# Side-chain replacements in a nanobody directed at a 2Fe-2S ferredoxin

A loop proline stands out at the chosen site on the target, a 2Fe-2S ferredoxin, where it lies among valine-rich strands and scattered charged residues. The structures and binding effects described here were all computed rather than measured.

Target sequence: MPKIVILPHQDLCPDGAVLEANSGETILDAALRNGIEIEHACEKSCACTTCHCIVREGFDSLPESSEQEDDMLDKAWGLEPESRLSCQARVTDEDLVVEIPRYTINHAREH

Starting nanobody sequence: QVQLVESGGGLVQAGGSLRLSCAASGSISSIMLEGWYRQAPGKERELVAAITTKFGVTYYADSVKGRFTISRDNAKNTVYLQMNSLKPEDTAVYYCAARDAANRYIYWGQGTQVTVSS

The predicted pose of the binder on its target:
């Protein structure tokens, strides 16, 4: 089973976490199932950026982001080249290292 | 079972440097995240730095960014913390920790004292 290492996050997992994920499961669903409550204000509908994460390793193993995800990501605070919406990014067979940003759209006012 | 043994602590003047080592032994193949914590007297234990075992991706607490460097020697199963530009507020017992993928268990070392004098 692929593993997701979540880097330490002051509010969500101050000690970091190691998750077992199912192939085809989203990063968000794997995190939620393990008690890591990544924000998902639009309820996974790809209509907000609160589930923004950065895939520090294994980014190229993920299925390509949709145009809708890319358009939404352009609005994310702290966007990086390996940014994804965790509600859209489906784990394949490779391990990932994921960073959850300390700031969400609640701080970055997305007009 | 995993054993973690820290070394390299000691007394150092402010502005100085120390390198801590943490040697891991036992059933270490399932360890995926390792780190250094510190605890000053009367304070809660806090994470200082972490490193992923497979890819070497690092994390640092804001208080140590730019001064401390975590690294890993996979051949020796040893994690290092290079501490530069030390300040008196860095004085603490430093603990090595390792996180197991199969359980949510954190393995702890016994700690090594770091004392930074002015």
């Amino acid at each position: 089973m692929p593993k997701i290492v979540i880097l330490p996050h002051q509010d969500l997992c101050p000690d970091g976490a190691v998750l077992e994920a199912n192939s085809g499961e989203t990063i968000l669903d794997a995190a939620l199932r393990n008690g890591i409550e990544i924000e998902h204000a639009c309820e996974k509908s790809c209509a907000c950026t609160t589930c923004h994460c950065i895939v520090r390793e294994g980014f190229d193993s993920l299925p390509e982001s949709s145009e809708q995800e890319d358009d939404m990501l352009d609005k994310a605070w702290g966007l990086e080249p390996e940014s994804r919406l965790s509600c859209q990014a489906r784990v394949t067979d490779e391990d990932l290292v994921v960073e959850i940003p300390r700031y969400t759209i609640n701080h970055a006012r997305e007009h | 079972q995993v054993q973690l043994v820290e070394s390299g602590g000691g007394l150092v003047q402010a502005g100085g440097s120390l390198r801590l080592s943490c040697a891991a032994s036992g059933s270490i193949s399932s360890i995926m995240l390792e780190g250094w914590y510190r605890q000053a007297p009367g304070k809660e234990r806090e994470l200082v730095a972490a490193i992923t075992t497979k890819f070497g991706v690092t994390y640092y607490a804001d208080s140590v960014k730019g001064r401390f460097t975590i690294s890993r020697d996979n051949a020796k199963n040893t994690v290092y913390l290079q501490m530069n530009s030390l300040k008196p507020e860095d004085t603490a017992v430093y603990y090595c920790a390792a996180r197991d993928a199969a359980n949510r268990y954190i393995y702890w070392g016994q700690g090594t004292q770091v004392t930074v004098s002015s």

Residues are numbered sequentially along each chain, not by an antibody scheme. Ferredoxin residues are labelled "target", and all others belong to the nanobody. Each variant was built on and compared with the template, the best design up to that point.

## T52W/Y59F

Relative to the starting template, T52W/Y59F showed a large loss of predicted affinity. In CDR2, T52 had rested against target V5 and V97, and Y59 against the proline, target P8. The variant had no reliable pose. Tryptophan may have been too bulky beside the valines, although loss of the tyrosine hydroxyl could also have mattered.

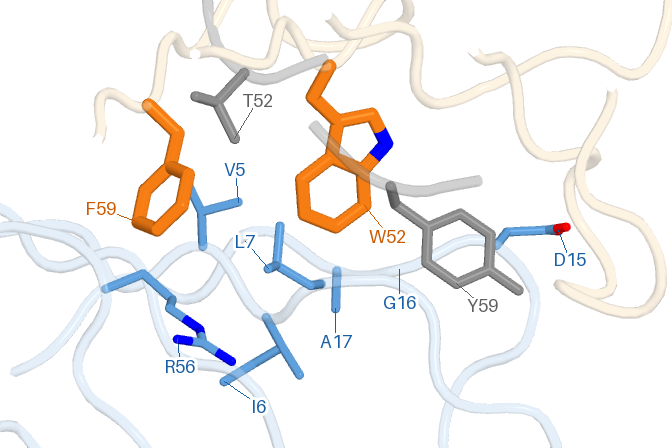
T52W/Y59F near target V5, L7 and D15, with old side chains in gray, new ones in orange and target residues in blue. These views use one predicted model apiece and draw its polar contacts as dashes; the discussion ignores those that don't recur across predictions.

## L33F/T52N

With L33F/T52N applied, binding was presumably much reduced. L33 in CDR1 had lain against target G16, and T52 against target V5 and V97. No convincing complex emerged. Phenylalanine may have crowded the loop, or the more polar asparagine may have suited the valines poorly.

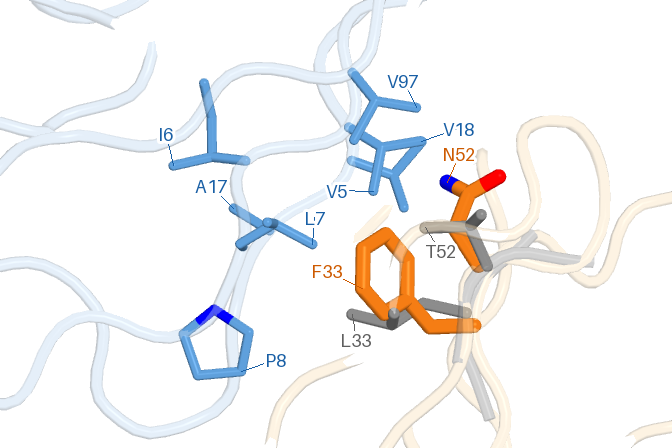
L33F/T52N superimposed on the template pose, near target V5, A17 and V97.

## V57F/Y59R

The prediction for V57F/Y59R was that binding deteriorated sharply. V57 in CDR2 had nestled against target L7, R56 and V97, while Y59 covered target P8. The variant could not be placed with confidence. Plausibly the ring was too large for the valine's space, or arginine was a poor partner for proline.

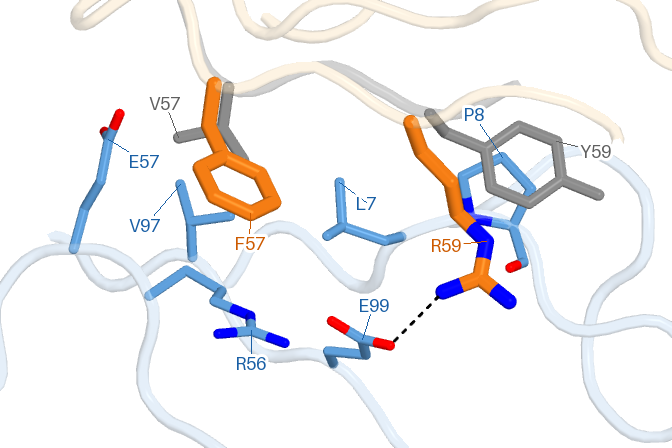
V57F/Y59R near target L7, P8, R56 and V97.

## F55N/V57E

In silico, F55N/V57E greatly lowered affinity. F55 in CDR2 had contacted target E57 and V97, the latter shared with V57. No dependable pose was found. Both replacements made nonpolar side chains polar, probably stripping cover from target V97, and the glutamate may have been repelled by target E57.

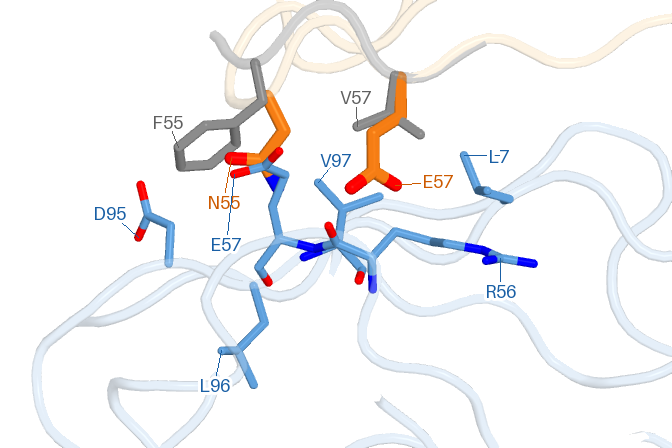
F55N/V57E overlaid on the template pose, near target L7, E57 and V97.

## R99K/A102D

There was reason to expect that R99K/A102D made binding stronger. R99 in CDR3 had hydrogen-bonded to the backbone of target D15 and touched target A17 and V18, whereas K99 lay against target D15 and G16. Neither A102 nor D102 made a persistent contact, so the contacts did not explain the gain. This variant became the template.

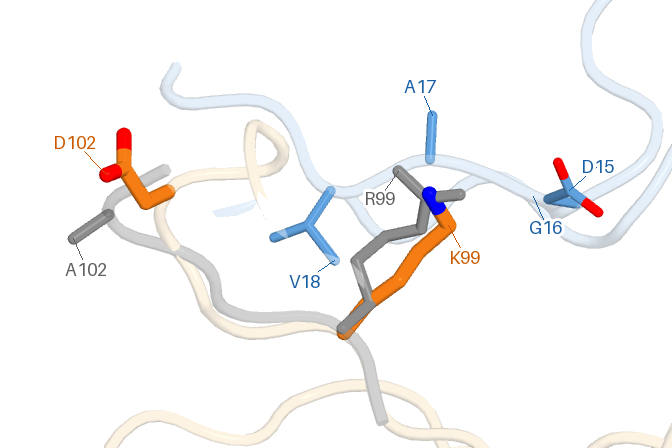
R99K/A102D beside target D15, G16, A17 and V18.

## T58D/N103R

Compared with the new template, T58D/N103R lost predicted affinity. N103 in CDR3 had contacted target V18 and hydrogen-bonded to its backbone, but R103 only grazed that region. Position 58 in CDR2 had no stable contact before or after. V57 gained contact with target E57, while K99 lost target D15. The missing backbone bond was a plausible cause.

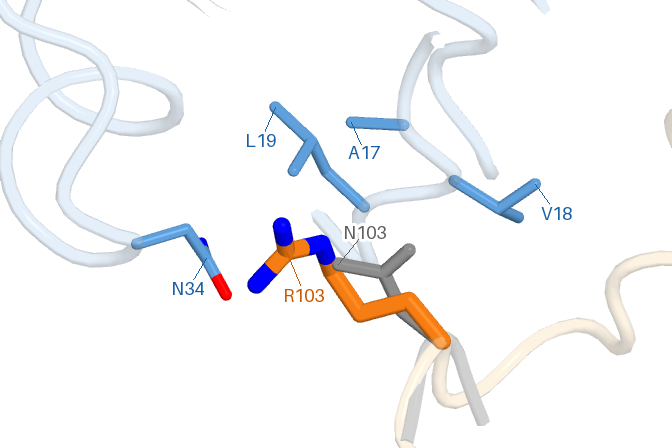
N103R near target A17, V18, L19 and N34.

## F55D/T58L

With F55D/T58L in place, modelled binding was greatly reduced. F55 had leaned on target E57, while T58 had no lasting partner. The variant's pose was unresolved. Exchanging a ring for a carboxylate beside a glutamate probably both removed packing and introduced repulsion.

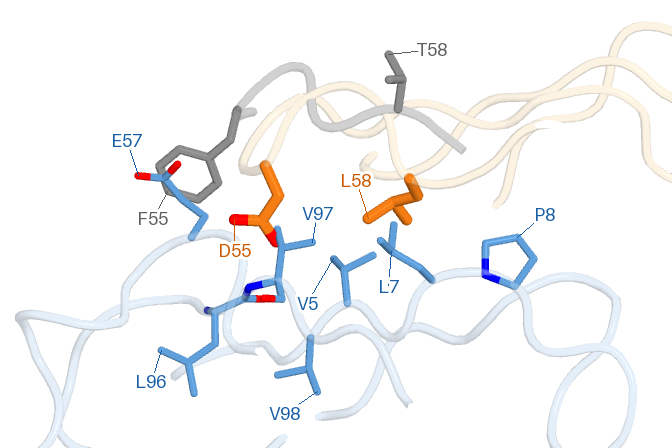
F55D/T58L laid over the template pose, near target L7, E57 and V97.

## T52G/I106P

For T52G/I106P, computed binding deteriorated severely. G52 lost the threonine's contacts with target V5 and V97, and P106 in CDR3 lost the isoleucine's contact with target D15. Glycine probably left a gap over the valines, and either replacement could have altered its loop's shape.

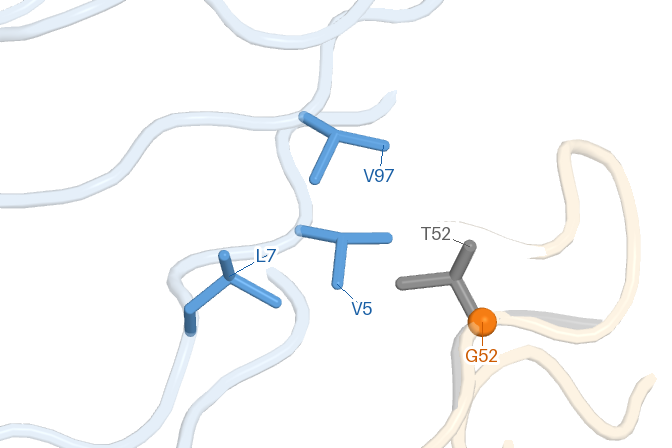
T52G near target V5, L7 and V97.

## L33N/N103P

In silico, L33N/N103P lowered affinity by a wide margin. L33 had touched target G16, and N103 had bonded to the backbone of target V18. No credible pose remained. Asparagine offers less nonpolar surface than leucine and proline cannot donate a hydrogen bond, so either replacement could have been responsible.

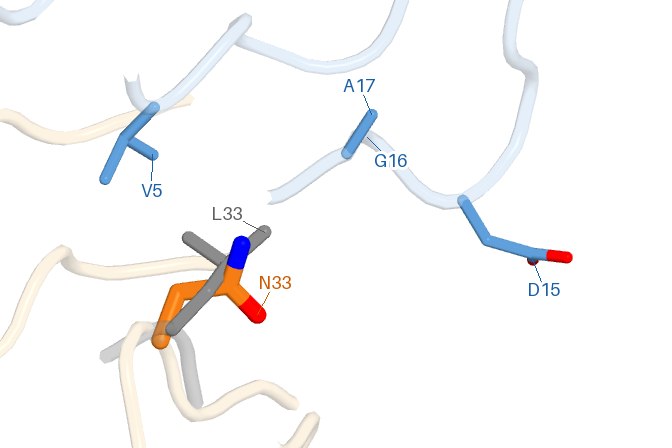
L33N superimposed on the template pose, near target V5, D15 and G16.

## T58V/K99R

T58V/K99R was expected to make binding weaker. In place of the lysine's packing on target D15 and G16, the restored arginine hydrogen-bonded to both backbones and touched target D15, A17 and V18. V58, like T58, made no steady contact. The richer contacts did not account for the loss, which could have reflected a preference for lysine at 99 or threonine at 58.

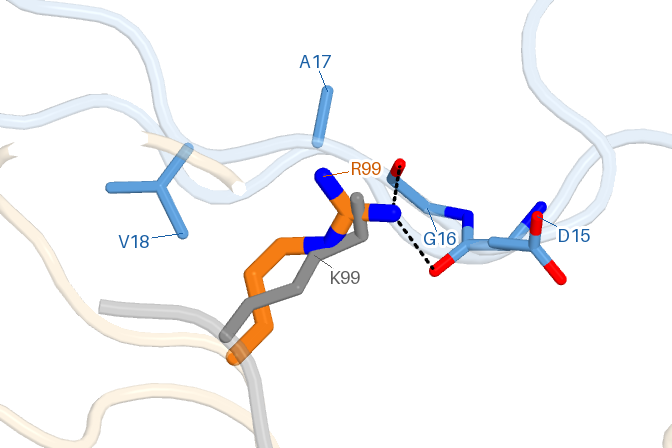
K99R beside target D15, G16, A17 and V18.

## F55L/T58I

Against the template, F55L/T58I showed a large drop in predicted affinity. L55 kept the contact with target E57 and added a hydrogen bond through its own backbone, while I58, like T58, had no stable partner. T52 and V57 also engaged target E57, but K54 lost its salt bridge to target D95 and L33 left target G16. CDR2 may have shifted at the expense of these contacts.

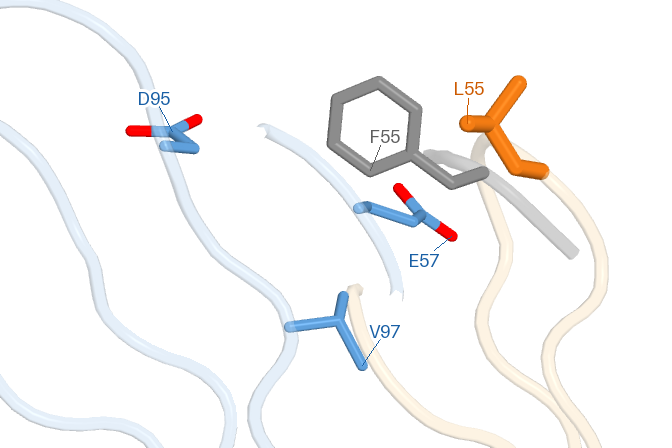
F55L near target E57, D95 and V97.

## A50M/Y59K

With A50M/Y59K applied, binding was presumably reduced. In CDR2, M50 pressed against target P8, which A50 had only brushed. K59 retained contact with that proline, bonded to its backbone and formed a salt bridge with target E99. These additions may not have repaid the loss of an aromatic ring against proline, or methionine may have fitted poorly.

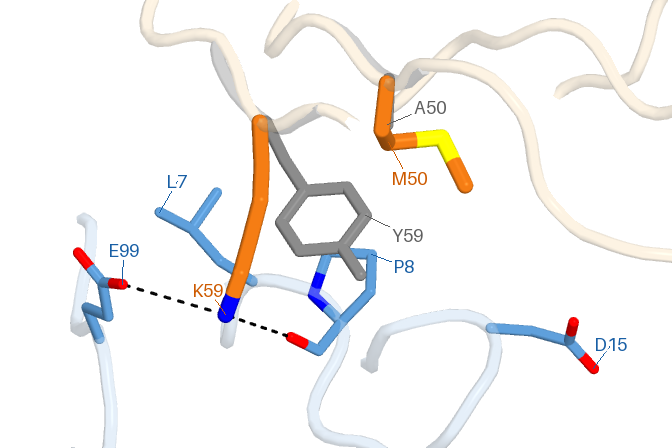
A50M/Y59K near target L7, P8, D15 and E99.

## M32A/Y105P

The prediction for M32A/Y105P was that binding improved. M32 in CDR1 had spanned target K3, V5 and V18, whereas A32 touched only target V18. Position 105 in CDR3 had no steady contact in either form.

The backbone of S30 gained a hydrogen bond to target K3, and L33 reached target V5 and V18, while K99 and I106 lost target D15. Alanine may have let CDR1 settle closer, though proline could have contributed by stiffening CDR3. This variant became the template.

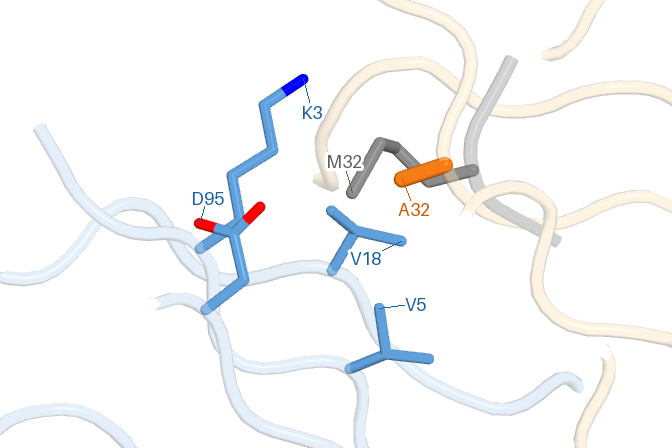
M32A near target K3, V5, V18 and D95.

## A32Q/R104Y

In silico, A32Q/R104Y sharply lowered affinity. A32 had sat against target V18, and R104 in CDR3 had formed a salt bridge with target E20 despite lying near the like-charged target K3. The variant gave no trustworthy pose. Tyrosine could not keep the charge pairing, and glutamine may have crowded CDR1.

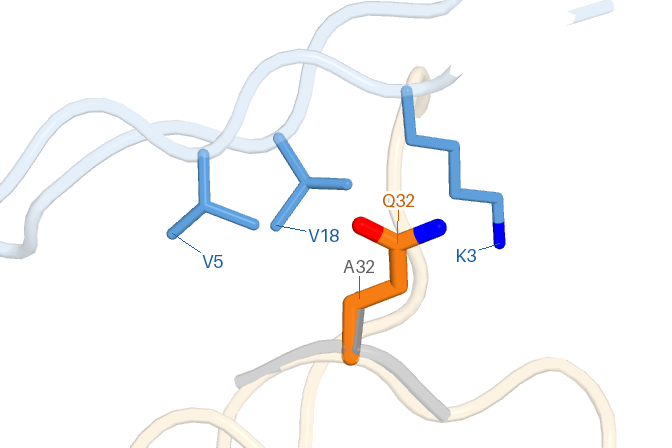
A32Q overlaid on the template pose, near target K3, V5 and V18.

## S30T/A101G

S30T/A101G was expected to make binding neither appreciably stronger nor weaker. T30 in CDR1 kept the backbone hydrogen bond to target K3, which needs no particular side chain. In CDR3, A101 had touched target E20, whereas G101 only skimmed target V18.

I106 regained target D15, but L33 lost target V18, the K99 bond to target G16 disappeared, and so did the D100 backbone bond to target K3. Why these losses cost so little was unclear. The template was retained.

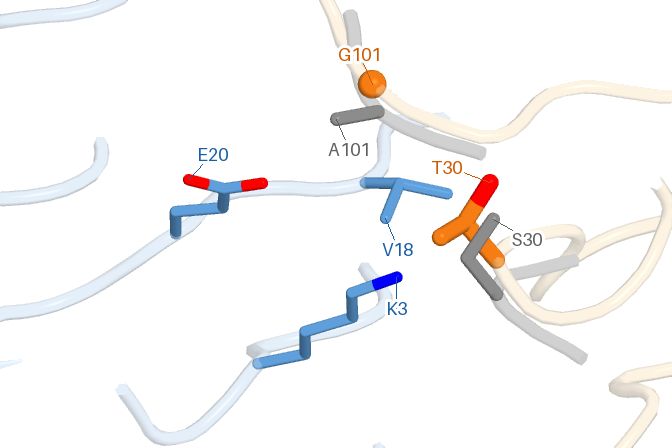
S30T/A101G near target K3, V18 and E20.

## L33R/A50V

Relative to the template, L33R/A50V showed a large loss of predicted affinity. L33 had covered target V5, G16 and V18, while A50 lay at the edge of target P8. No reliable complex was obtained. A long, charged arginine probably suited the nonpolar patch poorly, and branched valine may have been too wide at 50.

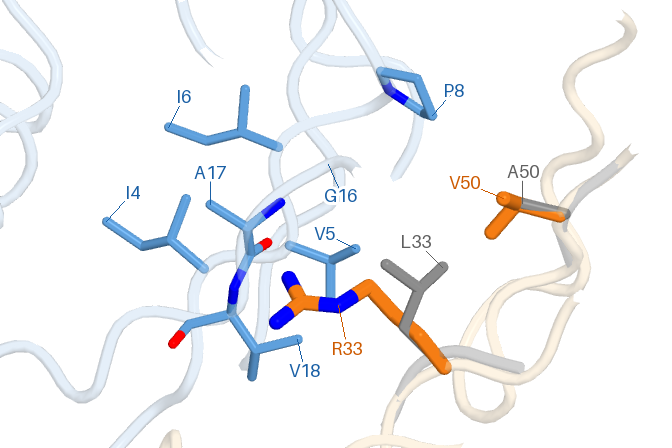
L33R/A50V laid over the template pose, near target V5, P8, G16 and V18.

## Final design and preferences of the target

The best design carried M32A/R99K/A102D/Y105P. It was predicted to bind better than the starting nanobody, with moderate confidence in its modelled interface.

Final nanobody sequence: QVQLVESGGGLVQAGGSLRLSCAASGSISSIALEGWYRQAPGKERELVAAITTKFGVTYYADSVKGRFTISRDNAKNTVYLQMNSLKPEDTAVYYCAAKDADNRPIYWGQGTQVTVSS

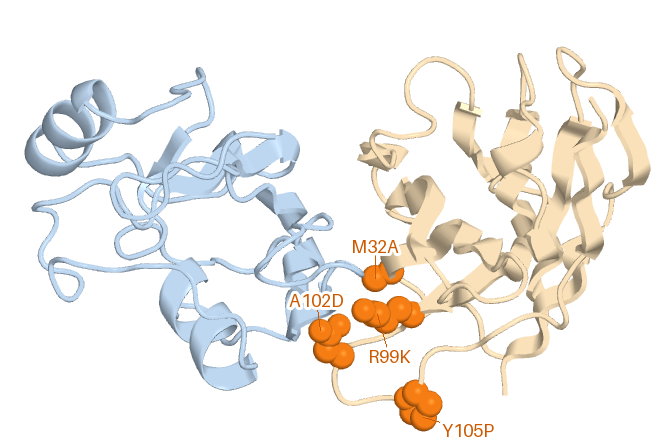
The final complex, with the target pale blue, the nanobody pale orange and side chains differing from the start as orange spheres.

Because replacements came in pairs, preferences at single positions remained inferences. Over the target's valine-rich strands, the predictions favored a small residue at 32, leucine at 33, compact branched side chains at 52 and 57, and phenylalanine at 55. At target P8 they favored tyrosine at 59, accompanied by A50 and framework L47.

Around this core, the favored design matched the target's charges: K54 with target D95, D62 with target R102, D100 with target K3, and R104 with target E20. Hydrogen bonds joined Y37 to target D15, the S30 backbone to target K3, and K99 and D102 to the backbones of target G16 and V18, respectively.

The predictions argued against extra bulk or charge in the nonpolar core, glycine at 52, and acidic side chains near target E57. They also favored keeping N103 and T58, even though the latter had no steady target contact. Additional hydrogen bonds or salt bridges did not by themselves ensure better predicted binding.